Scientist: The target is an acyl carrier protein from an unclassified Streptomyces, possibly one domain of a larger protein. Its sequence is: MDPIFSTVVTCLHKVLAREVPIEPETSIISDLGLDSLQMIELLLTVEDALQVELDFENMDMDCLESVDAFCRFVSTKG

The starting binder is a nanobody: QVQLVESGGGLVQVGGSLRLSCVVSGSIFSIGIVGWYRQAPGKRREMVADIDFFGKTNYAGSVKGRFTISRDNAKKTSYLQMNNVKPEDTGVYYCRLLFRSTYWGQGTQVTVSS

Structure prediction before any mutation:
């Protein structure tokens, strides 16, 4: 199990306030339906859980197309 | 440090148009919720419009159909296009950025005259 993936799933469950099934291909936007406040909460929760500073300057919609894409964004910026 | 600088305020005739700009210094512009608020003398600061990361906009009922918020992420700038202005639109207009914290600009005065 990829520790970044498992951490991101945990953070998503916290932000959604429910434990829905999440797969690497799950779309954060279309499948999970996060709004902007939830997205901000997710980003901050992930930064805290992983003790990293995310590269918000270069963040775009592509990183939210799937949980896997988001994990790649998180892992390449540490 | 995040700084917000408004510009474009001034005197405008009833029924006229004015475009406000808010330039934001900081990496969190594109991911934050950017908004415009206004305060008339003796009144509380009230929301006028905001726009989020996904491009979703919200407007106060009193300005809906007359004002348009937009943003340009490359320029880190939010715009408020004010059309068909009314005397009640007079006030100080503040840019706001919401991310971890709320950040405010210093404000720009808009005065609508007949």
């Amino acid at each position: 199990m990829d520790p970044i993936f498992s951490t991101v799933v945990t953070c998503l469950h916290k932000v959604l306030a429910r434990e829905v099934p999440i797969e690497p291909e799950t779309s954060i936007i279309s499948d999970l339906g996060l709004d902007s406040l939830q997205m901000i909460e997710l980003l901050l929760t992930v930064e805290d859980a992983l003790q990293v500073e995310l590269d918000f300057e270069n963040m775009d919609m592509d990183c939210l197309e799937s949980v896997d894409a988001f994990c790649r964004f998180v892992s390449t910026k540490g | 440090q995040v700084q917000l600088v408004e510009s474009g305020g001034g005197l405008v005739q009833v029924g006229g148009s004015l475009r406000l700009s808010c330039v934001v210094s900081g990496s969190i512009f594109s991911i934050g919720i950017v908004g415009w608020y206004r305060q008339a003398p003796g009144k509380r600061r009230e929301m006028v419009a905001d726009i989020d990361f996904f491009g979703k906009t919200n407007y106060a009922g009193s300005v809906k159909g007359r004002f348009t918020i937009s943003r340009d992420n490359a320029k880190k700038t939010s715009y408020l296009q004010m059309n068909n202005v009314k005397p009640e639109d007079t006030g100080v207009y503040y840019c706001r950025l919401l991310f971890r914290s709320t950040y405010w600009g210093q404000g720009t005065q808009v005065t609508v005259s007949s």

What is the site like?

Colleague: It is a largely hydrophobic surface of helices and a loop, with some acidic residues. All structures and outcomes here are computed predictions, with no binding measured. Numbering runs sequentially along each chain, not by an antibody scheme.

Scientist: In the binder's CDR1, S27 rests against target E57. What does S27→T do?

Colleague: Predicted binding is weaker, and the binder has no reliable placement. Threonine's extra methyl may fit poorly here.

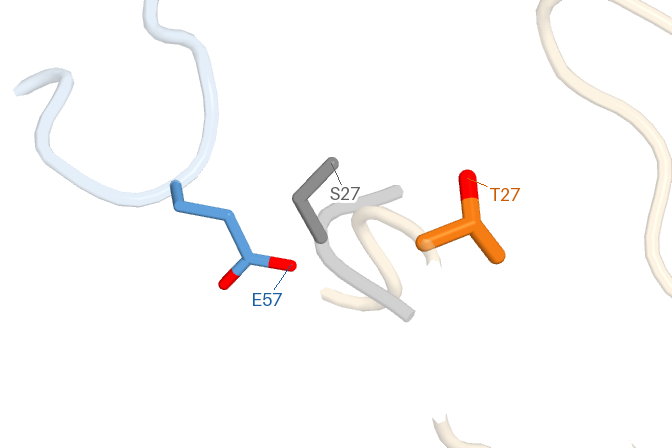
S27→T beside target E57, with the old side chain gray, the new one orange and target residues blue. The close-ups each come from a single predicted structure, whose polar contacts are dashed; the description keeps to bonds found in a majority of the models.

Scientist: In CDR2, F54 touches target I29, D35, S36, M61 and L64. What about F54→L?

Colleague: The mutation is predicted to be harmful, and the pose becomes uncertain. With these neighbours, the smaller leucine may leave part of the patch uncovered.

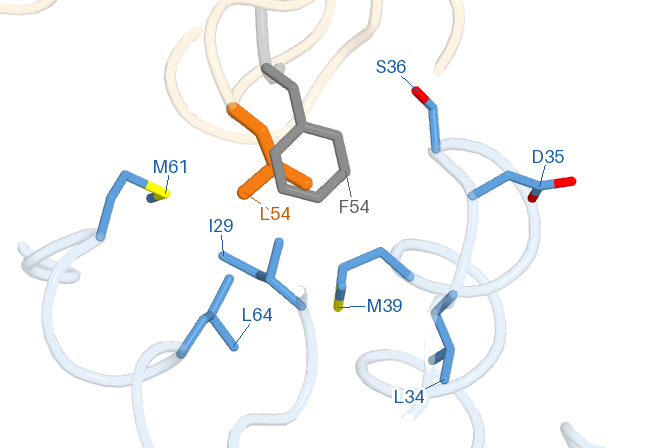
F54→L with target I29, D35, S36, M61 and L64.

Scientist: Back at binder S27, next to target E57, how does S27→Y fare?

Colleague: Predicted binding is weaker. Tyrosine keeps E57 and also reaches target F56, so the contacts don't explain the loss.

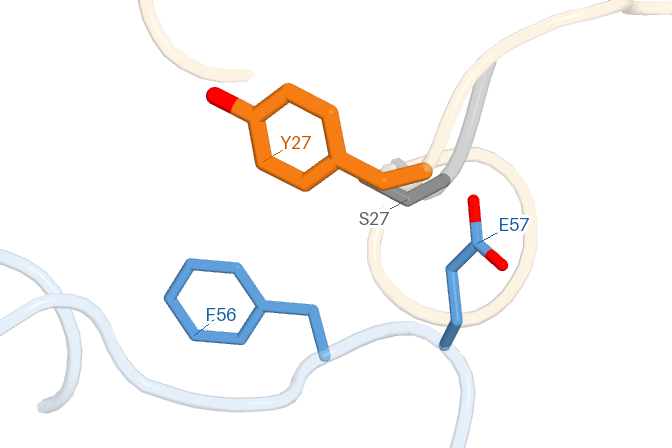
S27→Y beside target F56 and E57.

Scientist: Take F53→Y/F54→Y/R100→Y. The two rings share target M61 and L64, while R100 touches target L44 and forms a salt bridge with E47.

Colleague: Predicted binding is much weaker, with no dependable pose. Burying hydroxyls or removing the charge could be costly, but the effects can't be separated.

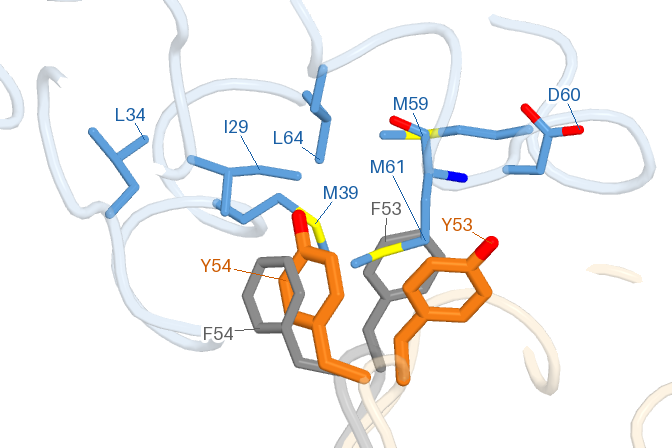
F53→Y/F54→Y laid onto the earlier design's pose, with target I29, M39, M61 and L64.

Scientist: And S27→D/I33→L/F54→Y? On the target, S27 meets E57, I33 meets S36 and L37, and F54 covers the patch around I29.

Colleague: This set is predicted to be very harmful, leaving the placement unresolved. Aspartate might repel target E57, though either other mutation could contribute.

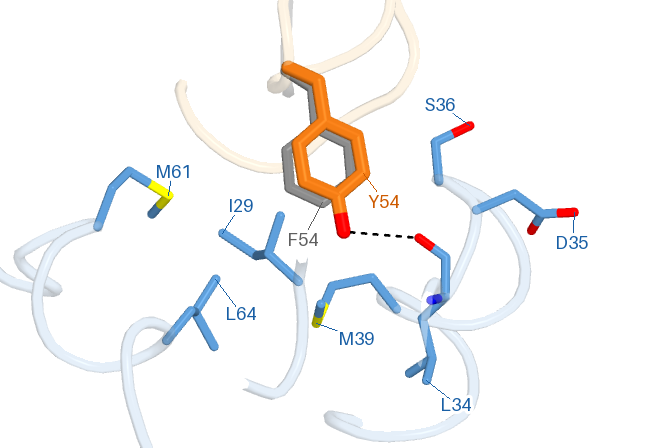
F54→Y among target I29, S36, M61 and L64.

Scientist: What of G26→S/F54→R/F99→Y? G26 grazes target E57, F54 covers that same patch, and F99 in CDR3 lies against target I40, L44 and F56.

Colleague: Predicted binding is far weaker, and no clear pose emerges. Both phenylalanines give way to more polar residues, which plausibly suit these greasy surfaces less well.

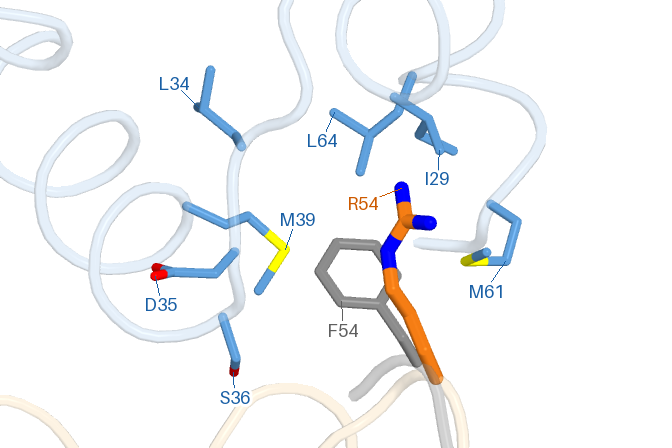
F54→R laid onto the earlier design's pose, with target I29, D35, M61 and L64.

Scientist: Consider I28→T/F53→L/R100→W. I28 brushes target F56, F53 contacts target M39, D60, M61 and L64, and R100 pairs with target E47.

Colleague: The combination is predicted to be very harmful. There is no trustworthy pose to read, but tryptophan cannot form the salt bridge, which is one possible cause.

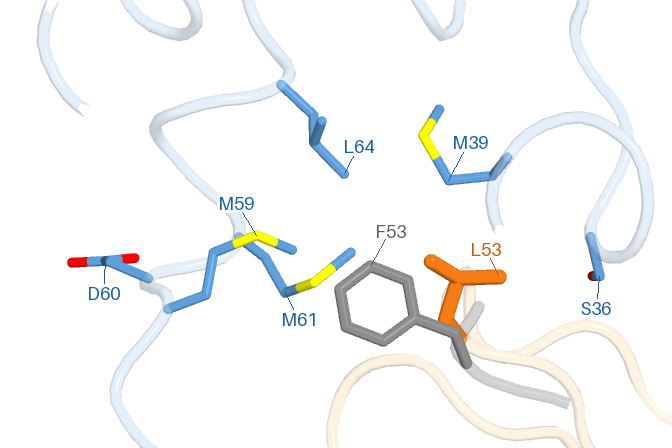
F53→L with target M39, D60, M61 and L64.

Scientist: How about I31→L/F53→I/L98→Y? I31 touches target F56 and M59, F53 sits by target M39 and M61, and L98 skims target L37 and I40.

Colleague: Predicted binding is weaker, and the placement is unclear. Altered side-chain shapes may spoil the fit. The starting design is still the current lead.

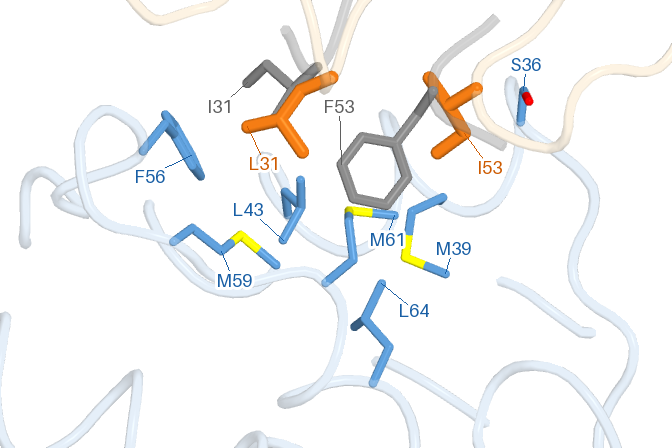
I31→L/F53→I with target M39, F56, M59 and M61.

Scientist: S30 in CDR1 only brushes target F56. What happens with S30→R?

Colleague: Predicted binding is stronger, and this becomes the current lead. Arginine lies along target E57 and M59 and hydrogen-bonds to the M59 backbone, while binder I31 gains target L43. Its length probably reaches a backbone partner that serine cannot.

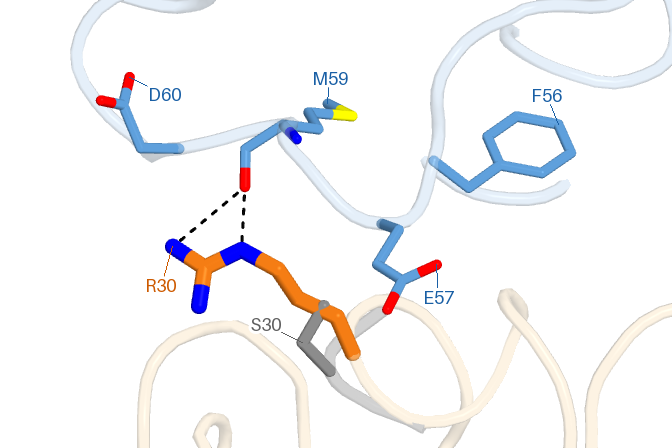
S30→R beside target F56, E57, M59 and D60.

Scientist: With R30 in place, binder F53 touches target M39, M59, D60 and M61. What does F53→I do?

Colleague: It is predicted to be very harmful, and the pose is no longer reliable. Isoleucine branches close to the backbone, which may fit badly among these methionines.

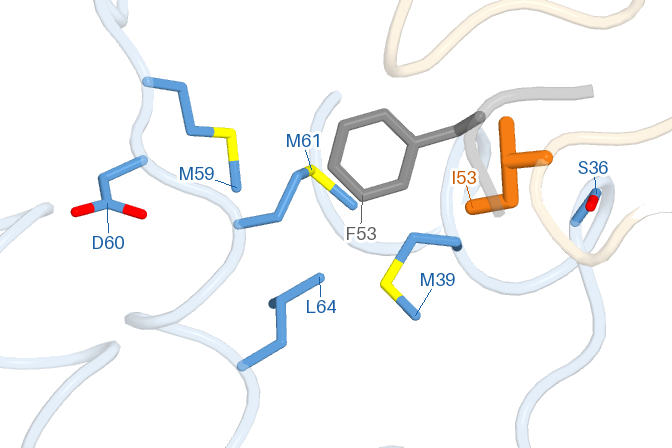
F53→I with target M39, M59, D60 and M61.

Scientist: Binder I31 now rests on target L43 and F56. And I31→V?

Colleague: That is predicted to be helpful, so V31 joins R30 in the current lead. Valine keeps both contacts and adds target M59, against which R30 stops packing. Binder I28 also settles on target F56. A smaller side chain may let the loop seat better.

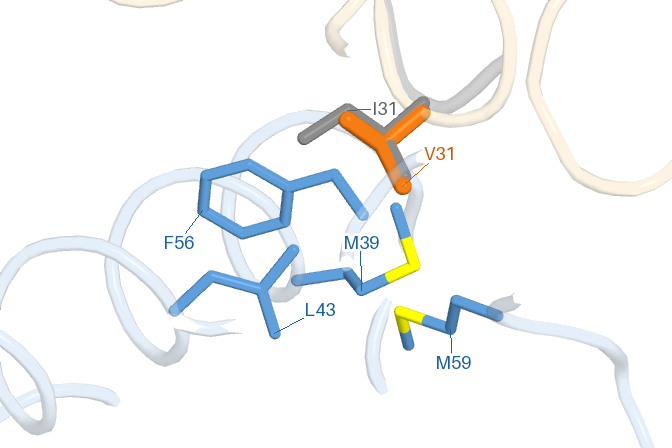
I31→V with target M39, L43, F56 and M59.

Scientist: Here binder F53 contacts target M39, M59, D60, M61 and L64. What about F53→M?

Colleague: Predicted binding is weaker. Methionine keeps only M39 and M61. Binder F99 gains target L43, but V31 loses target M59 and F54 loses target S36. In this setting, methionine seems not to replace the ring's coverage.

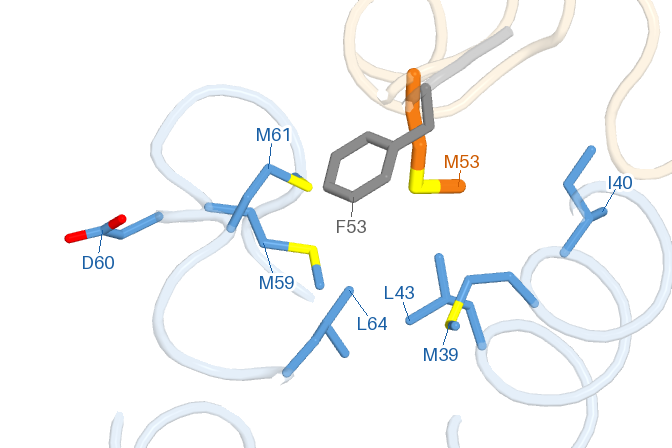
F53→M among target M39, M59, D60, M61 and L64.

Scientist: Then I28→T/F53→M/F54→L? I28 touches target F56, F53 has those same contacts, and F54 meets target I29, D35, S36, M61 and L64.

Colleague: Predicted binding is stronger, and all three enter the current lead. T28 touches target F56 and E57, M53 reaches target M39, I40, L43 and M61, and L54 covers target I29, M39 and M61. Binder F29 and R30 gain backbone hydrogen bonds to target E57, and R30 reaches target M61. The R30 bond and V31 contact to target M59 go, as does the salt bridge from framework K76 to target E57.

F53→M and F54→L are each predicted to be harmful alone in earlier leads, so the mutations probably depend on one another, perhaps by letting both loops resettle. None earns the credit individually.

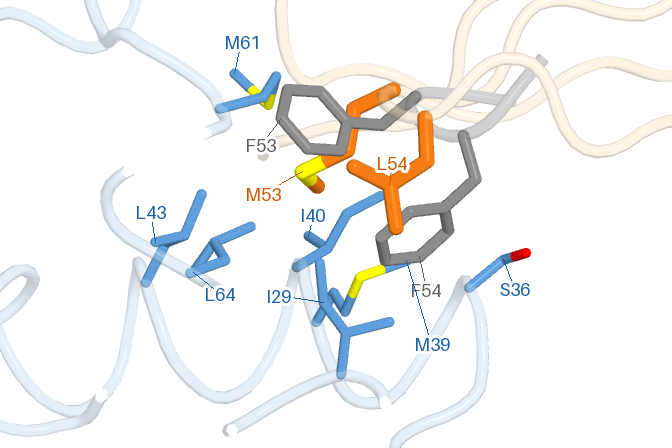
F53→M/F54→L with target I29, M39, I40, L43 and M61.

Scientist: What about F29→N/V31→Y/L54→F? Binder F29 has its backbone bond to target E57, V31 touches target L43 and F56, and L54 covers target I29, M39 and M61.

Colleague: Predicted binding is much weaker. N29 makes no lasting contact, and F54 shifts to target D35 and S36. Y31 trades target F56 for M59 and M61, bonding to the M59 backbone. The K76 salt bridge returns, but R30 loses target E57 and M53 loses target I40. The added bulk may displace both loops.

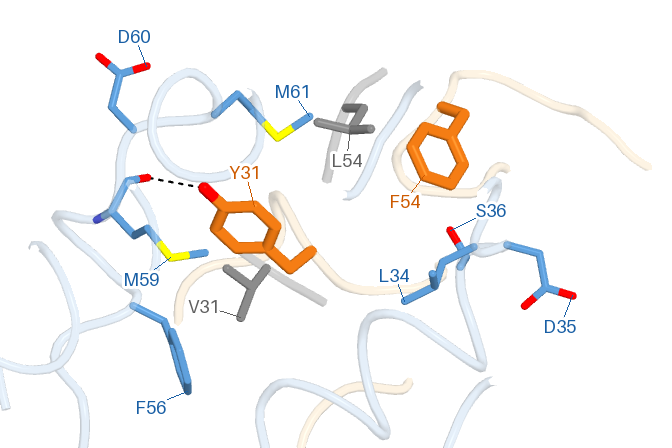
V31→Y/L54→F with target D35, S36, F56, M59 and M61.

Scientist: Binder R100 leans on target L44 and pairs with E47. How does R100→L fare?

Colleague: It is predicted to be very harmful. Leucine keeps L44 but loses the salt bridge. T28 also loses target F56 and E57, and M53 loses target I40, suggesting that the charge pair helps position the whole binder.

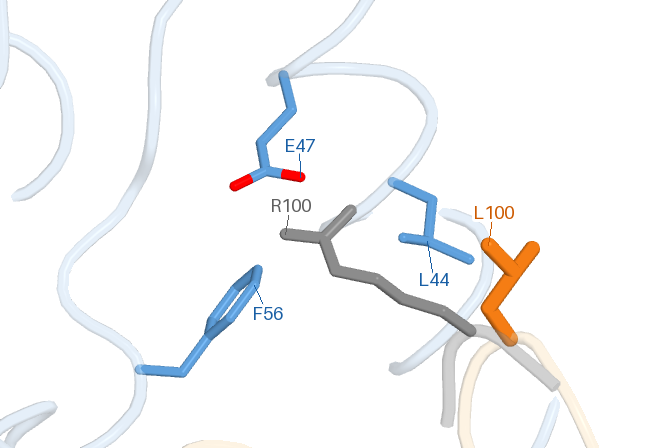
R100→L beside target L44, E47 and F56.

Scientist: Binder M53 lies against target M39, I40, L43 and M61. What does M53→Y do?

Colleague: Predicted binding is far weaker. Tyrosine hydrogen-bonds to the target's L34 backbone and touches S36, M39 and M61, but gives up I40 and L43. Binder V31 gains target M61, while T28 and R30 lose target E57. The new bond apparently cannot repay those losses.

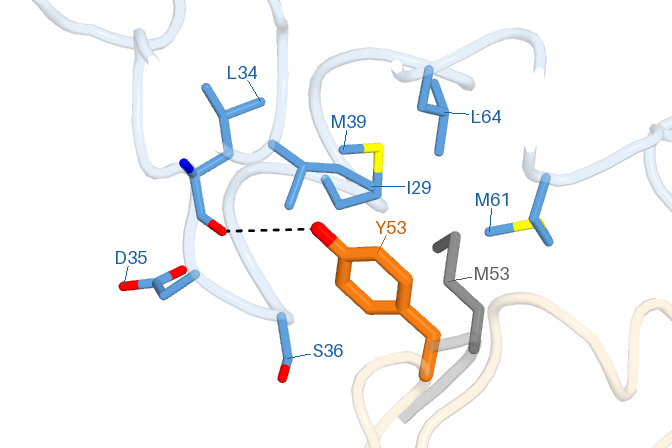
M53→Y with target L34, S36, M39 and M61.

Scientist: And F29→G/V34→I/M53→F? Binder F29 bonds to target E57, V34 has no stable target contact, and M53 sits as before.

Colleague: Together they are predicted to be very harmful. Neither G29 nor I34 holds a contact, and F53 swaps target I40 and L43 for L64. The K76 salt bridge returns, but T28 loses its contacts and R30 its backbone bond to target E57. Glycine may loosen CDR1, or the ring may shift the binder.

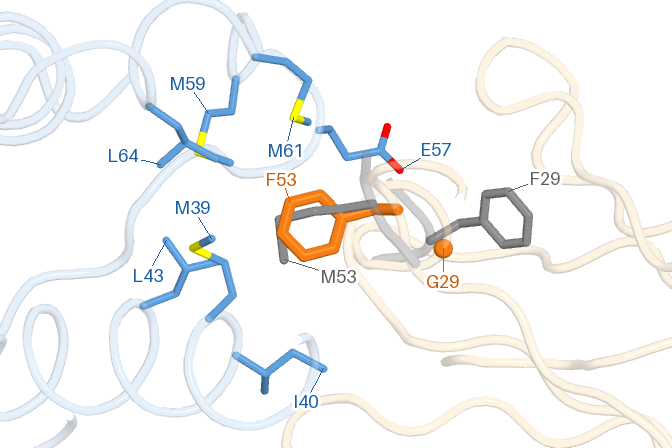
F29→G/M53→F with target M39, I40, L43, E57 and L64.

Scientist: Consider T28→I/M53→F/F99→M. T28 touches target F56 and E57, M53 reaches the patch around target I40 and L43, and F99 covers target I40, L44 and F56.

Colleague: Predicted binding is much weaker. I28 disengages, F53 again takes target L64 over I40 and L43, and M99 loses target L44. R30 regains its bond to target M59, but both backbone bonds to target E57 disappear. A ring at 53 may not suit this arrangement, though its effect is not isolated here.

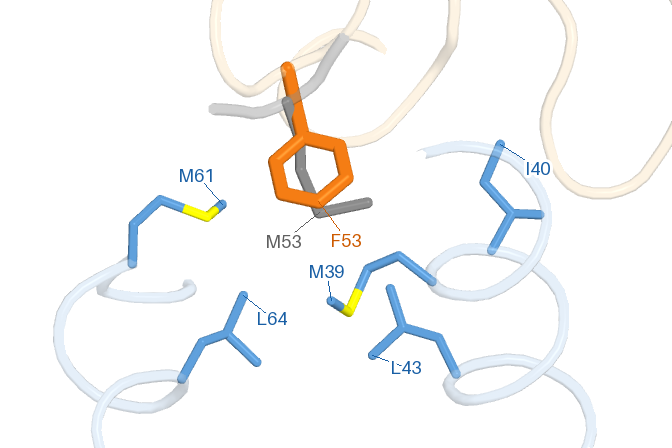
M53→F among target M39, I40, L43, M61 and L64.

Scientist: Which design is best overall?

Colleague: The one carrying I28→T/S30→R/I31→V/F53→M/F54→L. Its predicted binding is much stronger than the starting design's, and its interface is modelled with confidence. Its sequence is: QVQLVESGGGLVQVGGSLRLSCVVSGSTFRVGIVGWYRQAPGKRREMVADIDMLGKTNYAGSVKGRFTISRDNAKKTSYLQMNNVKPEDTGVYYCRLLFRSTYWGQGTQVTVSS

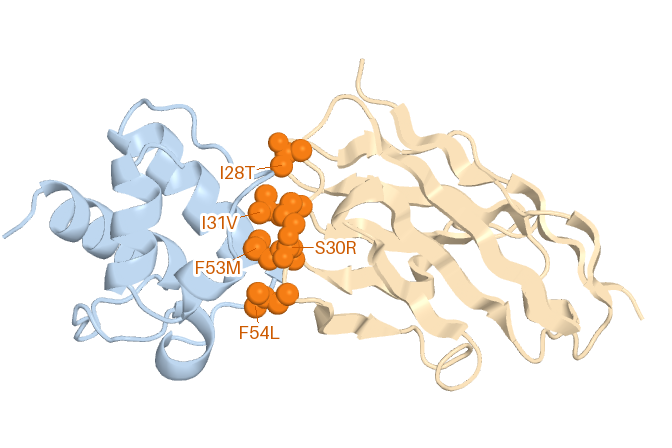
The final complex, with the target pale blue, the binder pale orange and side chains that differ from the start as orange spheres.

Scientist: So what does this target want from a binder?

Colleague: The predictions favor hydrophobic packing supported by polar anchors. For packing, they favor a small V31 on target L43 and F56, a flexible M53 together with L54 around target M39 and M61, and an aromatic F99 on target I40, L44 and F56. Binder I33 covers target S36, L37 and I40, though neither it nor F99 is varied alone.

For anchors, they favor a positive R100 facing target E47 and a long R30 in a CDR1 loop that meets target E57 through T28 and backbone bonds at positions 29 and 30. Binder D52 adds a hydrogen bond to target S36.

They disfavor removing the charge at binder position 100, threonine or tyrosine at 27, and isoleucine or tyrosine at 53. Smaller residues at 53 and 54 are favored only jointly, alongside T28, so neighbouring positions are best judged together.